# Designing a nanobody against MntR

The target is the bacterial transcriptional regulator MntR: MPDSLSASKQDYLETILDFSQETGVARSVDIARTLGVSRASVNKSLGALRDSGLVEHEHYGNIRLTTVGLKMARAVRARHNALKMFLTEILGVDEETAEHDACRMEHAISRTTAQKLEEYLASLKK

The starting nanobody, numbered sequentially along its chain, is: QVQLVETGGGLVQPGGSLKLSCAASGSIYRFLNMGWYRQAPGKQRELVATMNRYGDTDSEDSVKGRFTISRDNAKNTVYLQMNSLKPEDTAVYYCNAIKRPGTIKDYWGQGTQVTVSS

The two are predicted to dock like this:
């Protein structure tokens, strides 16, 4: 798929992943606070993510990732990690600068470029 | 690790203005959300205003139109411009930041006192 998911929606998926890993469930109020957006905006974005097959609404405001949503959330996180590894291990950038730059880069590069970077880094582990 | 340092508090008369600053020890691009909370004596800490890294803001209704949150990414600083201050705005104001990647973590400053009295 092309990079059709906005940077904001990628943050939604990763945030849902974090809460799912810690407590087993994400709630719209926690997402709203974490992402600094209104409850109405969260509900609208979750609706769009549900319509795209990435999340499911459960009873009592609980949100979980679908199988496809989980794969996508993990891909977003892997992109950040790959960028940080490239900056620190290949370019020798210090840890704090690399974290700063990776955070800026991860939403700016295409999925294609990120995948090529991940493949390149994987090839070096031989 | 992450340090948040608030400045700009003080004593001001009703109707006056103050500008609070929160300087972060590193890049604020790391934070999903930054902003300000306040706590008056004997009360719970409450939201004042926040801004996420896309520029979206949220604020308490009682401060809308009077307080403006802004940021300077180059200085790693978030600001709260407080106008038309009222005695009920008296509180300790805390800077807050929420960080990724990995586990979502809250970071808090030590707070700065704002006192509005004649």
């Amino acid at each position: 798929m092309p990079d059709s998911l906005s940077a904001s929606k990628q943050d939604y998926l990763e945030t849902i992943l974090d809460f799912s890993q810690e407590t087993g469930v994400a709630r719209s109020v926690d997402i709203a606070r974490t992402l600094g957006v209104s409850r109405a905006s969260v509900n609208k974005s979750l609706g769009a993510l549900r319509d795209s097959g990435l999340v499911e609404h459960e009873h009592y405001g609980n949100i979980r990732l679908t199988t496809v949503g989980l794969k996508m959330a993990r891909a977003v996180r892997a992109r950040h990690n790959a960028l940080k590894m490239f900056l620190t291990e290949i370019l020798g950038v210090d840890e704090e600068t690399a974290e700063h730059d990776a955070c800026r880069m991860e939403h700016a590069i295409s999925r294609t470029t990120a995948q090529k970077l991940e493949e390149y880094l994987a090839s070096l582990k031989k | 690790q992450v340090q948040l340092v608030e400045t700009g508090g003080g004593l001001v008369q009703p109707g006056g203005s103050l500008k609070l600053s929160c300087a972060a020890s590193g890049s604020i691009y790391r934070f999903l959300n930054m902003g300000w909370y306040r706590q008056a004596p004997g009360k719970q800490r409450e939201l004042v205003a926040t801004m996420n890294r896309y520029g979206d803001t949220d604020s308490e209704d009682s401060v809308k139109g009077r307080f403006t949150i802004s940021r300077d990414n180059a200085k790693n600083t978030v600001y709260l411009q407080m106008n038309s201050l009222k005695p009920e705005d008296t509180a300790v104001y805390y800077c807050n930041a929420i960080k990724r990647p990995g586990t979502i973590k809250d970071y808090w400053g030590q707070g700065t006192q704002v006192t509005v009295s004649s």

All structures and binding outcomes here are computed predictions, and none has been checked by experiment.

## The CDR3 flanks and CDR1

Would mutating the binder's isoleucine 98 to glycine and aspartate 106 to proline be a predicted gain or loss for binding? A loss, so the starting design remains the baseline. In CDR3, Ile98 rests against the target's Arg33 and Thr34, while Asp106 forms a salt bridge with that same arginine. The candidate cannot be placed reliably on MntR. Removing both packing and charge pairing probably costs it an anchor, though neither mutation can be blamed alone.

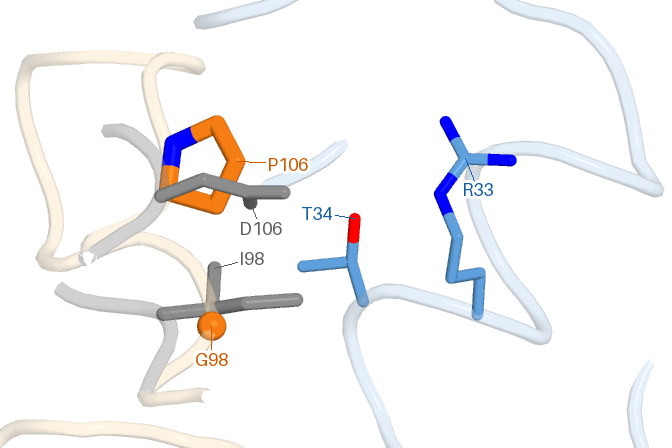
Isoleucine 98 to glycine and aspartate 106 to proline near target Arg33 and Thr34, with old side chains gray, new ones orange and target residues blue. Throughout, dashed lines are the polar contacts of just the one model drawn; only those that persist from model to model count as bonds in the text.

Should I expect arginine 30 to isoleucine, in CDR1, to leave binding intact or change it? Expect a change for the better, making this candidate the baseline. Arg30 only grazes the target's Glu96, Glu99 and Cys103, whereas Ile30 settles against Glu99, His100 and Cys103. Despite the nearby acids, a compact hydrophobic side chain seems to suit this helix better than a long, flexible cation.

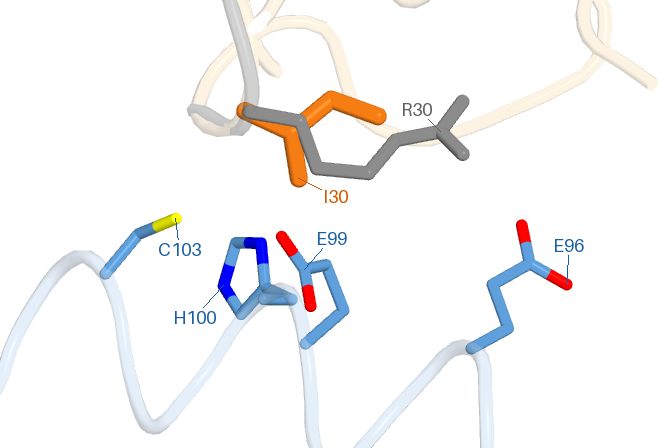
Arginine 30 to isoleucine beside target Glu96, Glu99, His100 and Cys103.

## The loops facing the target's helices

Is it true that tyrosine 29 to serine in CDR1, with arginine 53 to lysine in CDR2, leaves predicted binding unaffected? Yes, essentially, and the baseline stays. Tyr29 lies against target His100 and Arg104, hydrogen bonding to the latter, while Ser29 hardly reaches either. Lys53 keeps the salt bridge to target Asp11 but drops a hydrogen bond to His107. The binder's Asn52 gains contact with target Gly36, perhaps offsetting these losses.

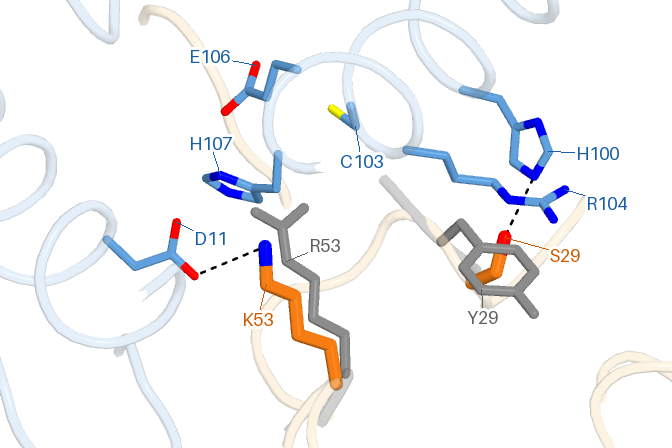
Tyrosine 29 to serine and arginine 53 to lysine near target Asp11, His100, Arg104 and His107.

Is tyrosine 29 to proline, with arginine 100 to serine, enhancing, neutral or detrimental for the binder's modelled affinity? Strongly detrimental, and both are discarded. In the baseline, Tyr29 meets target His100 and Arg104, and CDR3's Arg100 leans on target Glu14. No dependable bound structure emerges for the candidate. Proline may distort CDR1, and serine removes a positive charge beside an acidic surface, but these effects cannot be separated.

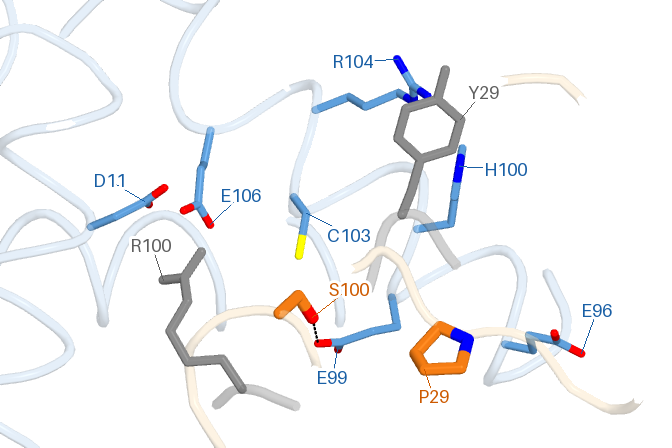
Tyrosine 29 to proline and arginine 100 to serine, with target residues including Asp11, His100, Arg104 and Glu106.

Is the candidate with proline 101 to arginine, in CDR3, predicted to bind worse than the baseline? No, better, and it is carried forward. Pro101 touches target His80, whereas Arg101 sits near target Lys84, a pairing of like charges that does not explain the gain. The binder's Arg100 newly reaches target Asp18, so releasing proline's backbone constraint may help the loop settle.

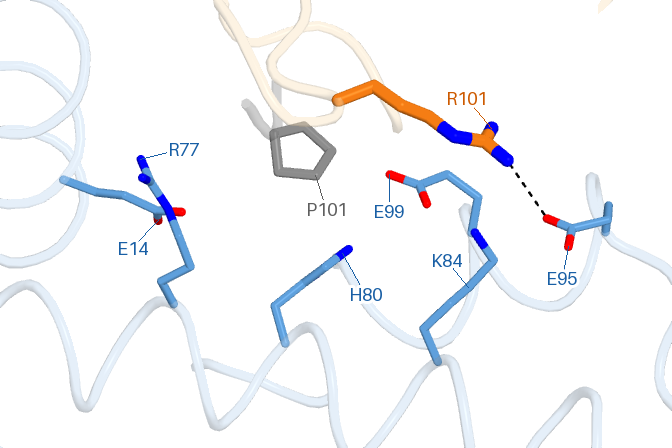
Proline 101 to arginine amid target Glu14, Arg77, His80, Lys84, Glu95 and Glu99.

## CDR2 and the CDR3 tip

Does asparagine 52 to arginine, in CDR2, represent an improvement in predicted binding? No, a large regression, so asparagine stays. Asn52 hydrogen bonds to the backbone of target Leu35, and with arginine there is no convincing docked arrangement. A short amide can approach a backbone closely, and the much longer arginine probably cannot fit the same space.

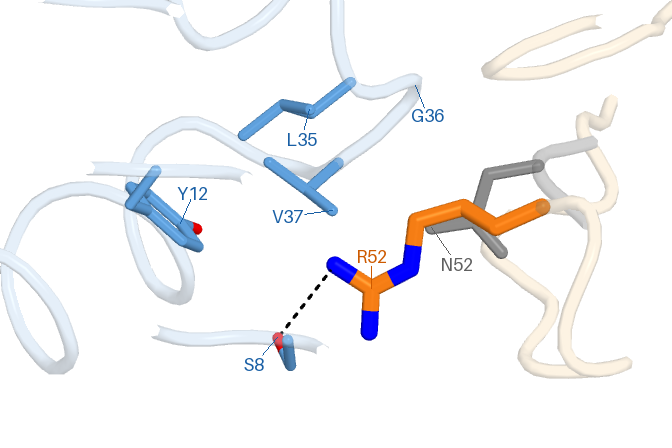
Asparagine 52 to arginine near target Ser8, Tyr12, Leu35, Gly36 and Val37.

Would isoleucine 104 to leucine, in CDR3, be a gain or a loss for computed binding? Neither one, and the baseline keeps isoleucine. Both residues nestle against target Asp18 and Thr34 and use their backbone to hydrogen bond with Glu22. Leucine also reaches target Phe19, without evident benefit.

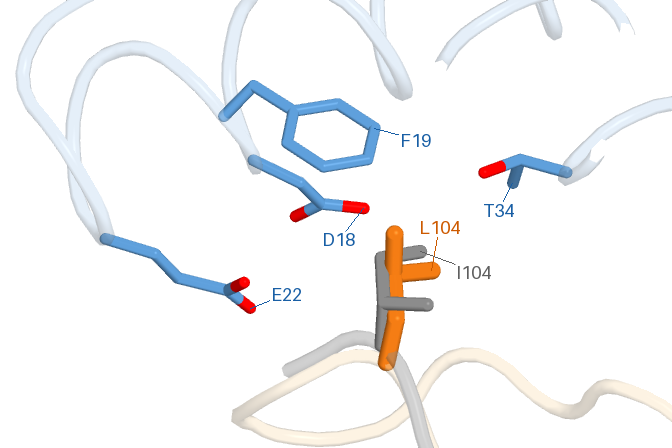
Isoleucine 104 to leucine beside target Asp18, Phe19, Glu22 and Thr34.

Should I expect aspartate 56 to glutamate and aspartate 58 to valine, both in CDR2, to preserve binding or change it? The predicted change is for the better, and both join the baseline. Asp56 contacts target Val37, while Glu56 only skims Gly36 and Val37. Asp58 meets target Val37 and Ser38, while Val58 meets Val37 alone. The binder's Asn52 also gains packing against target Gly36. Matching valine with valine plausibly avoids burying a charge, although neither mutation is tested alone.

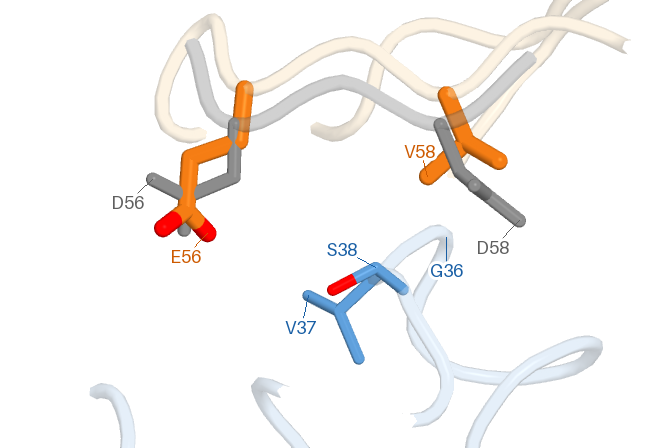
Aspartate 56 to glutamate and aspartate 58 to valine along target Gly36, Val37 and Ser38.

Is it true that the binder's isoleucine 104 to tyrosine mutation leaves modelled binding unaffected? Yes, essentially, so it is not adopted. Tyr104 retains target Thr34 but gives up isoleucine's contacts with Asp18, Phe19 and Glu22. Elsewhere, binder Leu32 gains packing, and binder Arg100 trades a salt bridge with target Asp18 for one with Glu106. The shifts appear to balance.

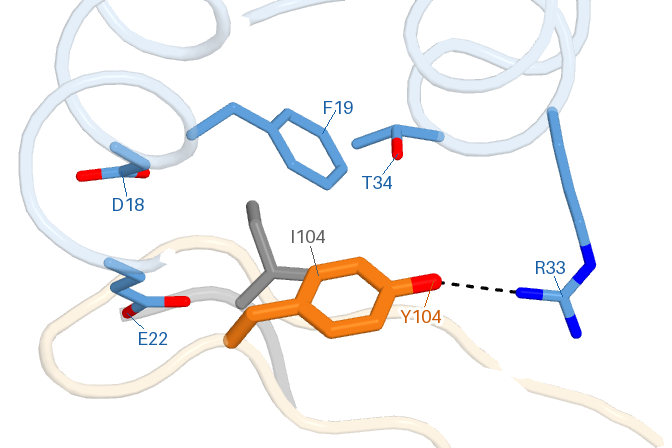
Isoleucine 104 to tyrosine near target Asp18, Phe19, Glu22, Arg33 and Thr34.

How would you classify glycine 102 to glutamate, in CDR3, for predicted affinity: enhancing, neutral or detrimental? Neutral, and glycine remains. Gly102 just brushes target Asp18, and Glu102 finds no lasting partner. The neighbouring binder arginines rearrange their contacts, but the added acid seems to contribute little itself.

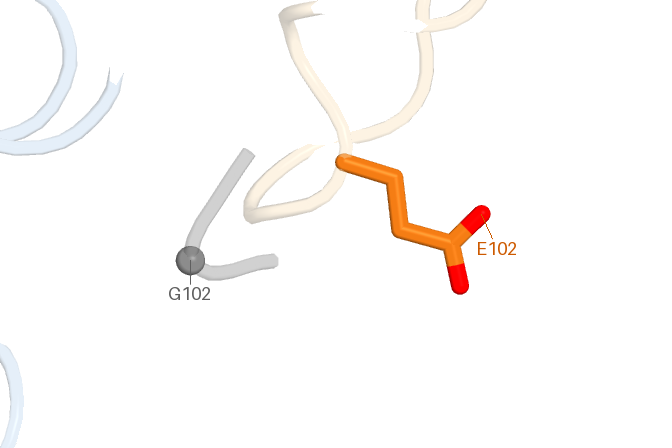
Glycine 102 to glutamate, with the old binder overlaid on the new pose and no target residue near enough to draw.

Is a binder with arginine 53 to lysine and threonine 103 to glycine expected to bind worse than the baseline? No, better, and both mutations are kept. Lys53 preserves the salt bridge to target Asp11. In CDR3, Thr103 presses on target Glu22, whereas Gly103 scarcely meets Asp18 or Glu22. These contacts do not explain the gain. Glycine may let the loop turn more easily, but no candidate isolates it.

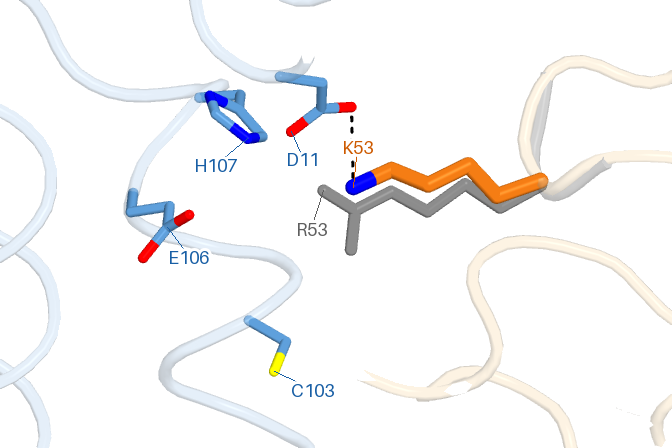
Arginine 53 to lysine near target Asp11, Cys103, Glu106 and His107.

Does isoleucine 104 to leucine improve predicted binding on this new baseline? No, it is neither better nor worse, and isoleucine stays. Both side chains lie against target Asp18, Phe19 and Thr34, with the backbone hydrogen bond to Glu22 intact. Added contacts elsewhere, including one from binder Lys53 to target His107, make no clear difference.

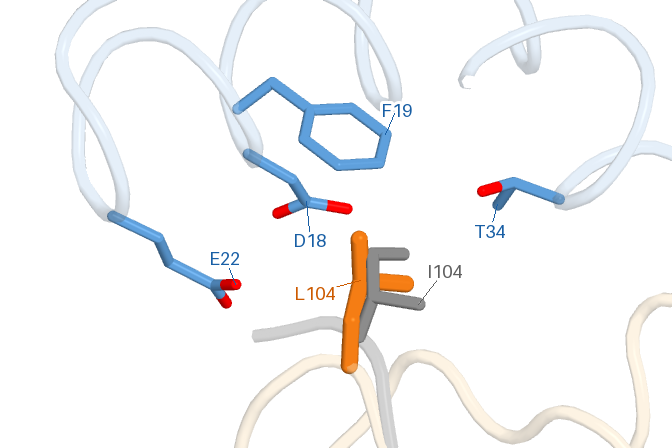
Isoleucine 104 to leucine against target Asp18, Phe19, Glu22 and Thr34.

## CDR1 and its neighbours across the interface

Would isoleucine 30 to phenylalanine and leucine 32 to phenylalanine, both in CDR1, bring a predicted gain or loss in binding? A loss, and neither is retained. Ile30 contacts target Glu99 and His100, but Phe30 keeps only His100. Leu32 lightly touches target Thr34 and Leu35, while Phe32 pushes against Asp11 and Leu35. Binder Lys53 loses its bridge to target Asp11, and binder Asn33 and Tyr54 lose hydrogen bonds to the target backbone. The extra bulk may displace these polar anchors.

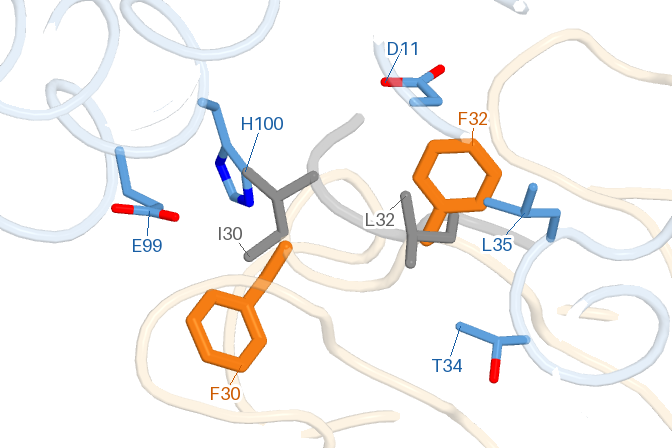
Isoleucine 30 to phenylalanine and leucine 32 to phenylalanine near target Asp11, Thr34, Leu35, Glu99 and His100.

Should I expect arginine 101 to phenylalanine, in CDR3, to leave binding intact or change it? Expect it intact, with no change of baseline. Here Arg101 only brushes target Glu95, and Phe101 only brushes target Lys84. Such marginal contact may explain why very different side chains serve equally well.

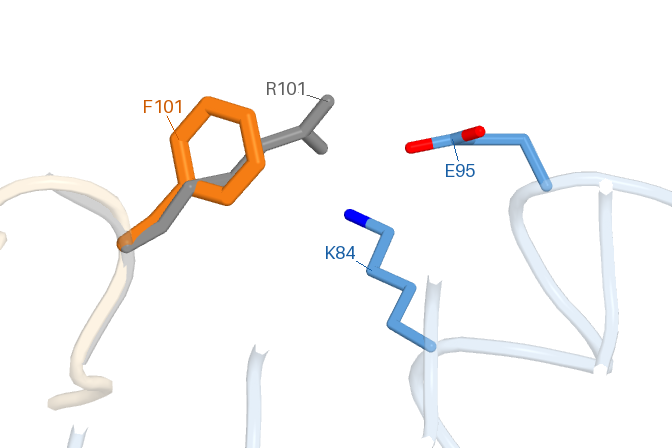
Arginine 101 to phenylalanine near target Lys84 and Glu95.

Is it true that tyrosine 29 to aspartate, in CDR1, would leave binding unaffected? No, predicted binding rises, and this candidate becomes the baseline. Where Tyr29 simply rests against the target's His100 and Arg104, Asp29 hydrogen bonds to the histidine and forms a salt bridge with the arginine. Binder Arg101 also gains a bridge to target Glu96. Since the earlier pair containing serine is neutral, complementary charge seems a likelier reason than smaller size.

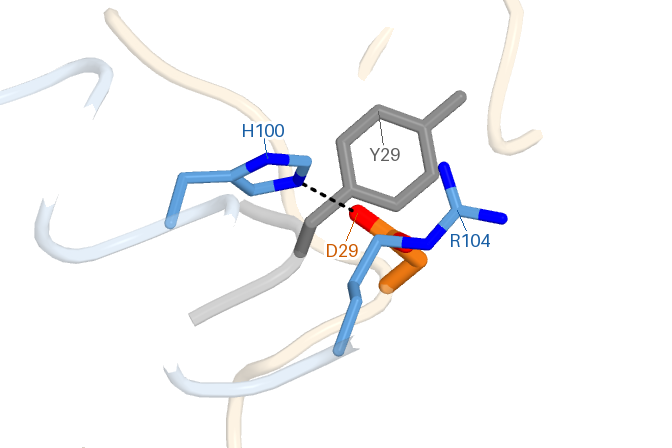
Tyrosine 29 to aspartate beside target His100 and Arg104.

Are leucine 32 to valine and valine 58 to leucine together enhancing, neutral or detrimental for the binder's computed affinity? Detrimental, so the baseline stands. Val32 adds target Thr34 to the existing Leu35 contact, and Leu58 spreads from target Val37 onto Gly36 and Ser38. However, binder Ile30 leaves target His100 and Cys103, and binder Tyr54 loses its hydrogen bond to the backbone of target Ala7. Broader local packing apparently comes at the expense of fit elsewhere.

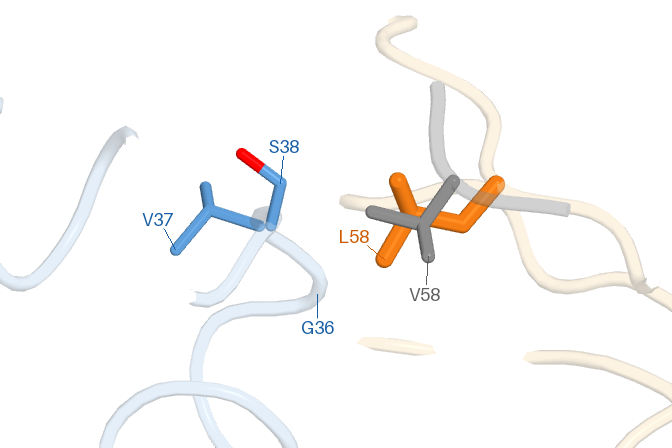
Valine 58 to leucine along target Gly36, Val37 and Ser38.

Is the candidate with arginine 101 to phenylalanine and aspartate 106 to glutamate, both in CDR3, a worse predicted binder than the baseline? No, it is equivalent, and is not carried forward. Arg101's salt bridges to target Glu95 and Glu96 give way to aromatic packing against Glu96, Glu99 and His100, and the like-charge approach to target Lys84 disappears. Binder Glu106 maintains the bridge to target Arg33, suggesting that either acid can serve.

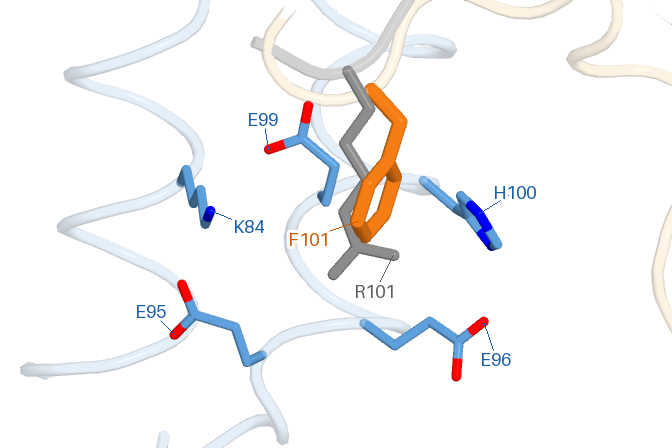
Arginine 101 to phenylalanine amid target Lys84, Glu95, Glu96, Glu99 and His100.

Does mutating the binder's leucine 32 to glutamine and isoleucine 98 to valine improve modelled binding? No, it is a regression, and both are dropped. Gln32 keeps contact with target Leu35 and adds a hydrogen bond to Asp11, but the shorter Val98 holds only target Thr34, losing Arg33. The binder's framework Tyr37 also loses its bond to that arginine, while Asn52 and Tyr54 lose bonds to the target backbone. Either mutation could be loosening this network.

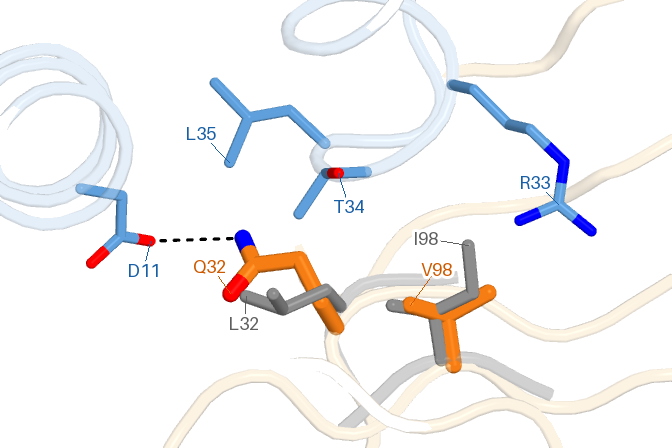
Leucine 32 to glutamine and isoleucine 98 to valine near target Asp11, Arg33, Thr34 and Leu35.

## The whole interface

The best design combines tyrosine 29 to aspartate, arginine 30 to isoleucine, arginine 53 to lysine, aspartate 56 to glutamate, aspartate 58 to valine, proline 101 to arginine and threonine 103 to glycine. Its interface is confidently modelled, and its predicted binding is far better than that of the starting nanobody.

Its sequence is: QVQLVETGGGLVQPGGSLKLSCAASGSIDIFLNMGWYRQAPGKQRELVATMNKYGETVSEDSVKGRFTISRDNAKNTVYLQMNSLKPEDTAVYYCNAIKRRGGIKDYWGQGTQVTVSS

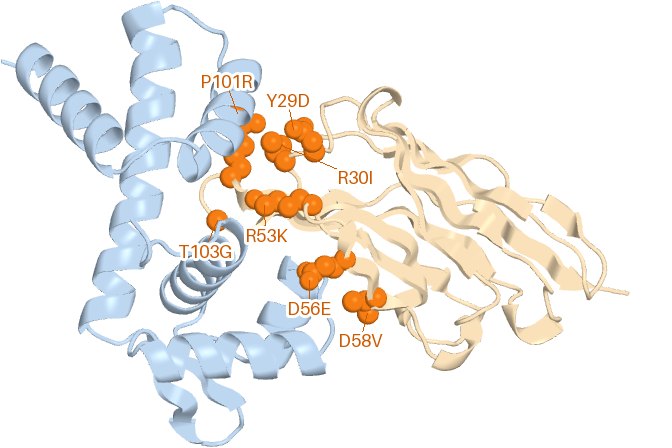
The final complex, with MntR pale blue, the binder pale orange and side chains that differ from the start as orange spheres.

Against MntR, the predictions favor matched charges around compact hydrophobic contacts. Acids at binder positions 29 and 106 pair with target Arg104 and Arg33, respectively. Binder Lys53 meets target Asp11, while binder Arg100 engages the target's acidic Asp11, Glu14 and Asp18. Aliphatic side chains supply packing: binder Ile30 on target His100 and Cys103, Val58 on target Val37, and Ile98 on target Arg33 and Thr34. The binder's Asn33, Asn52 and Tyr54 hold the target backbone through hydrogen bonds.

The predictions allow latitude at binder position 101, with arginine or phenylalanine, and at 104, with isoleucine, leucine or tyrosine. They argue strongly against arginine at 52. On the less certain evidence of paired mutations, they also favor keeping Leu32, Ile98 and Arg100 in the binder and avoiding proline at 29 or 106 and a bulky ring at 30.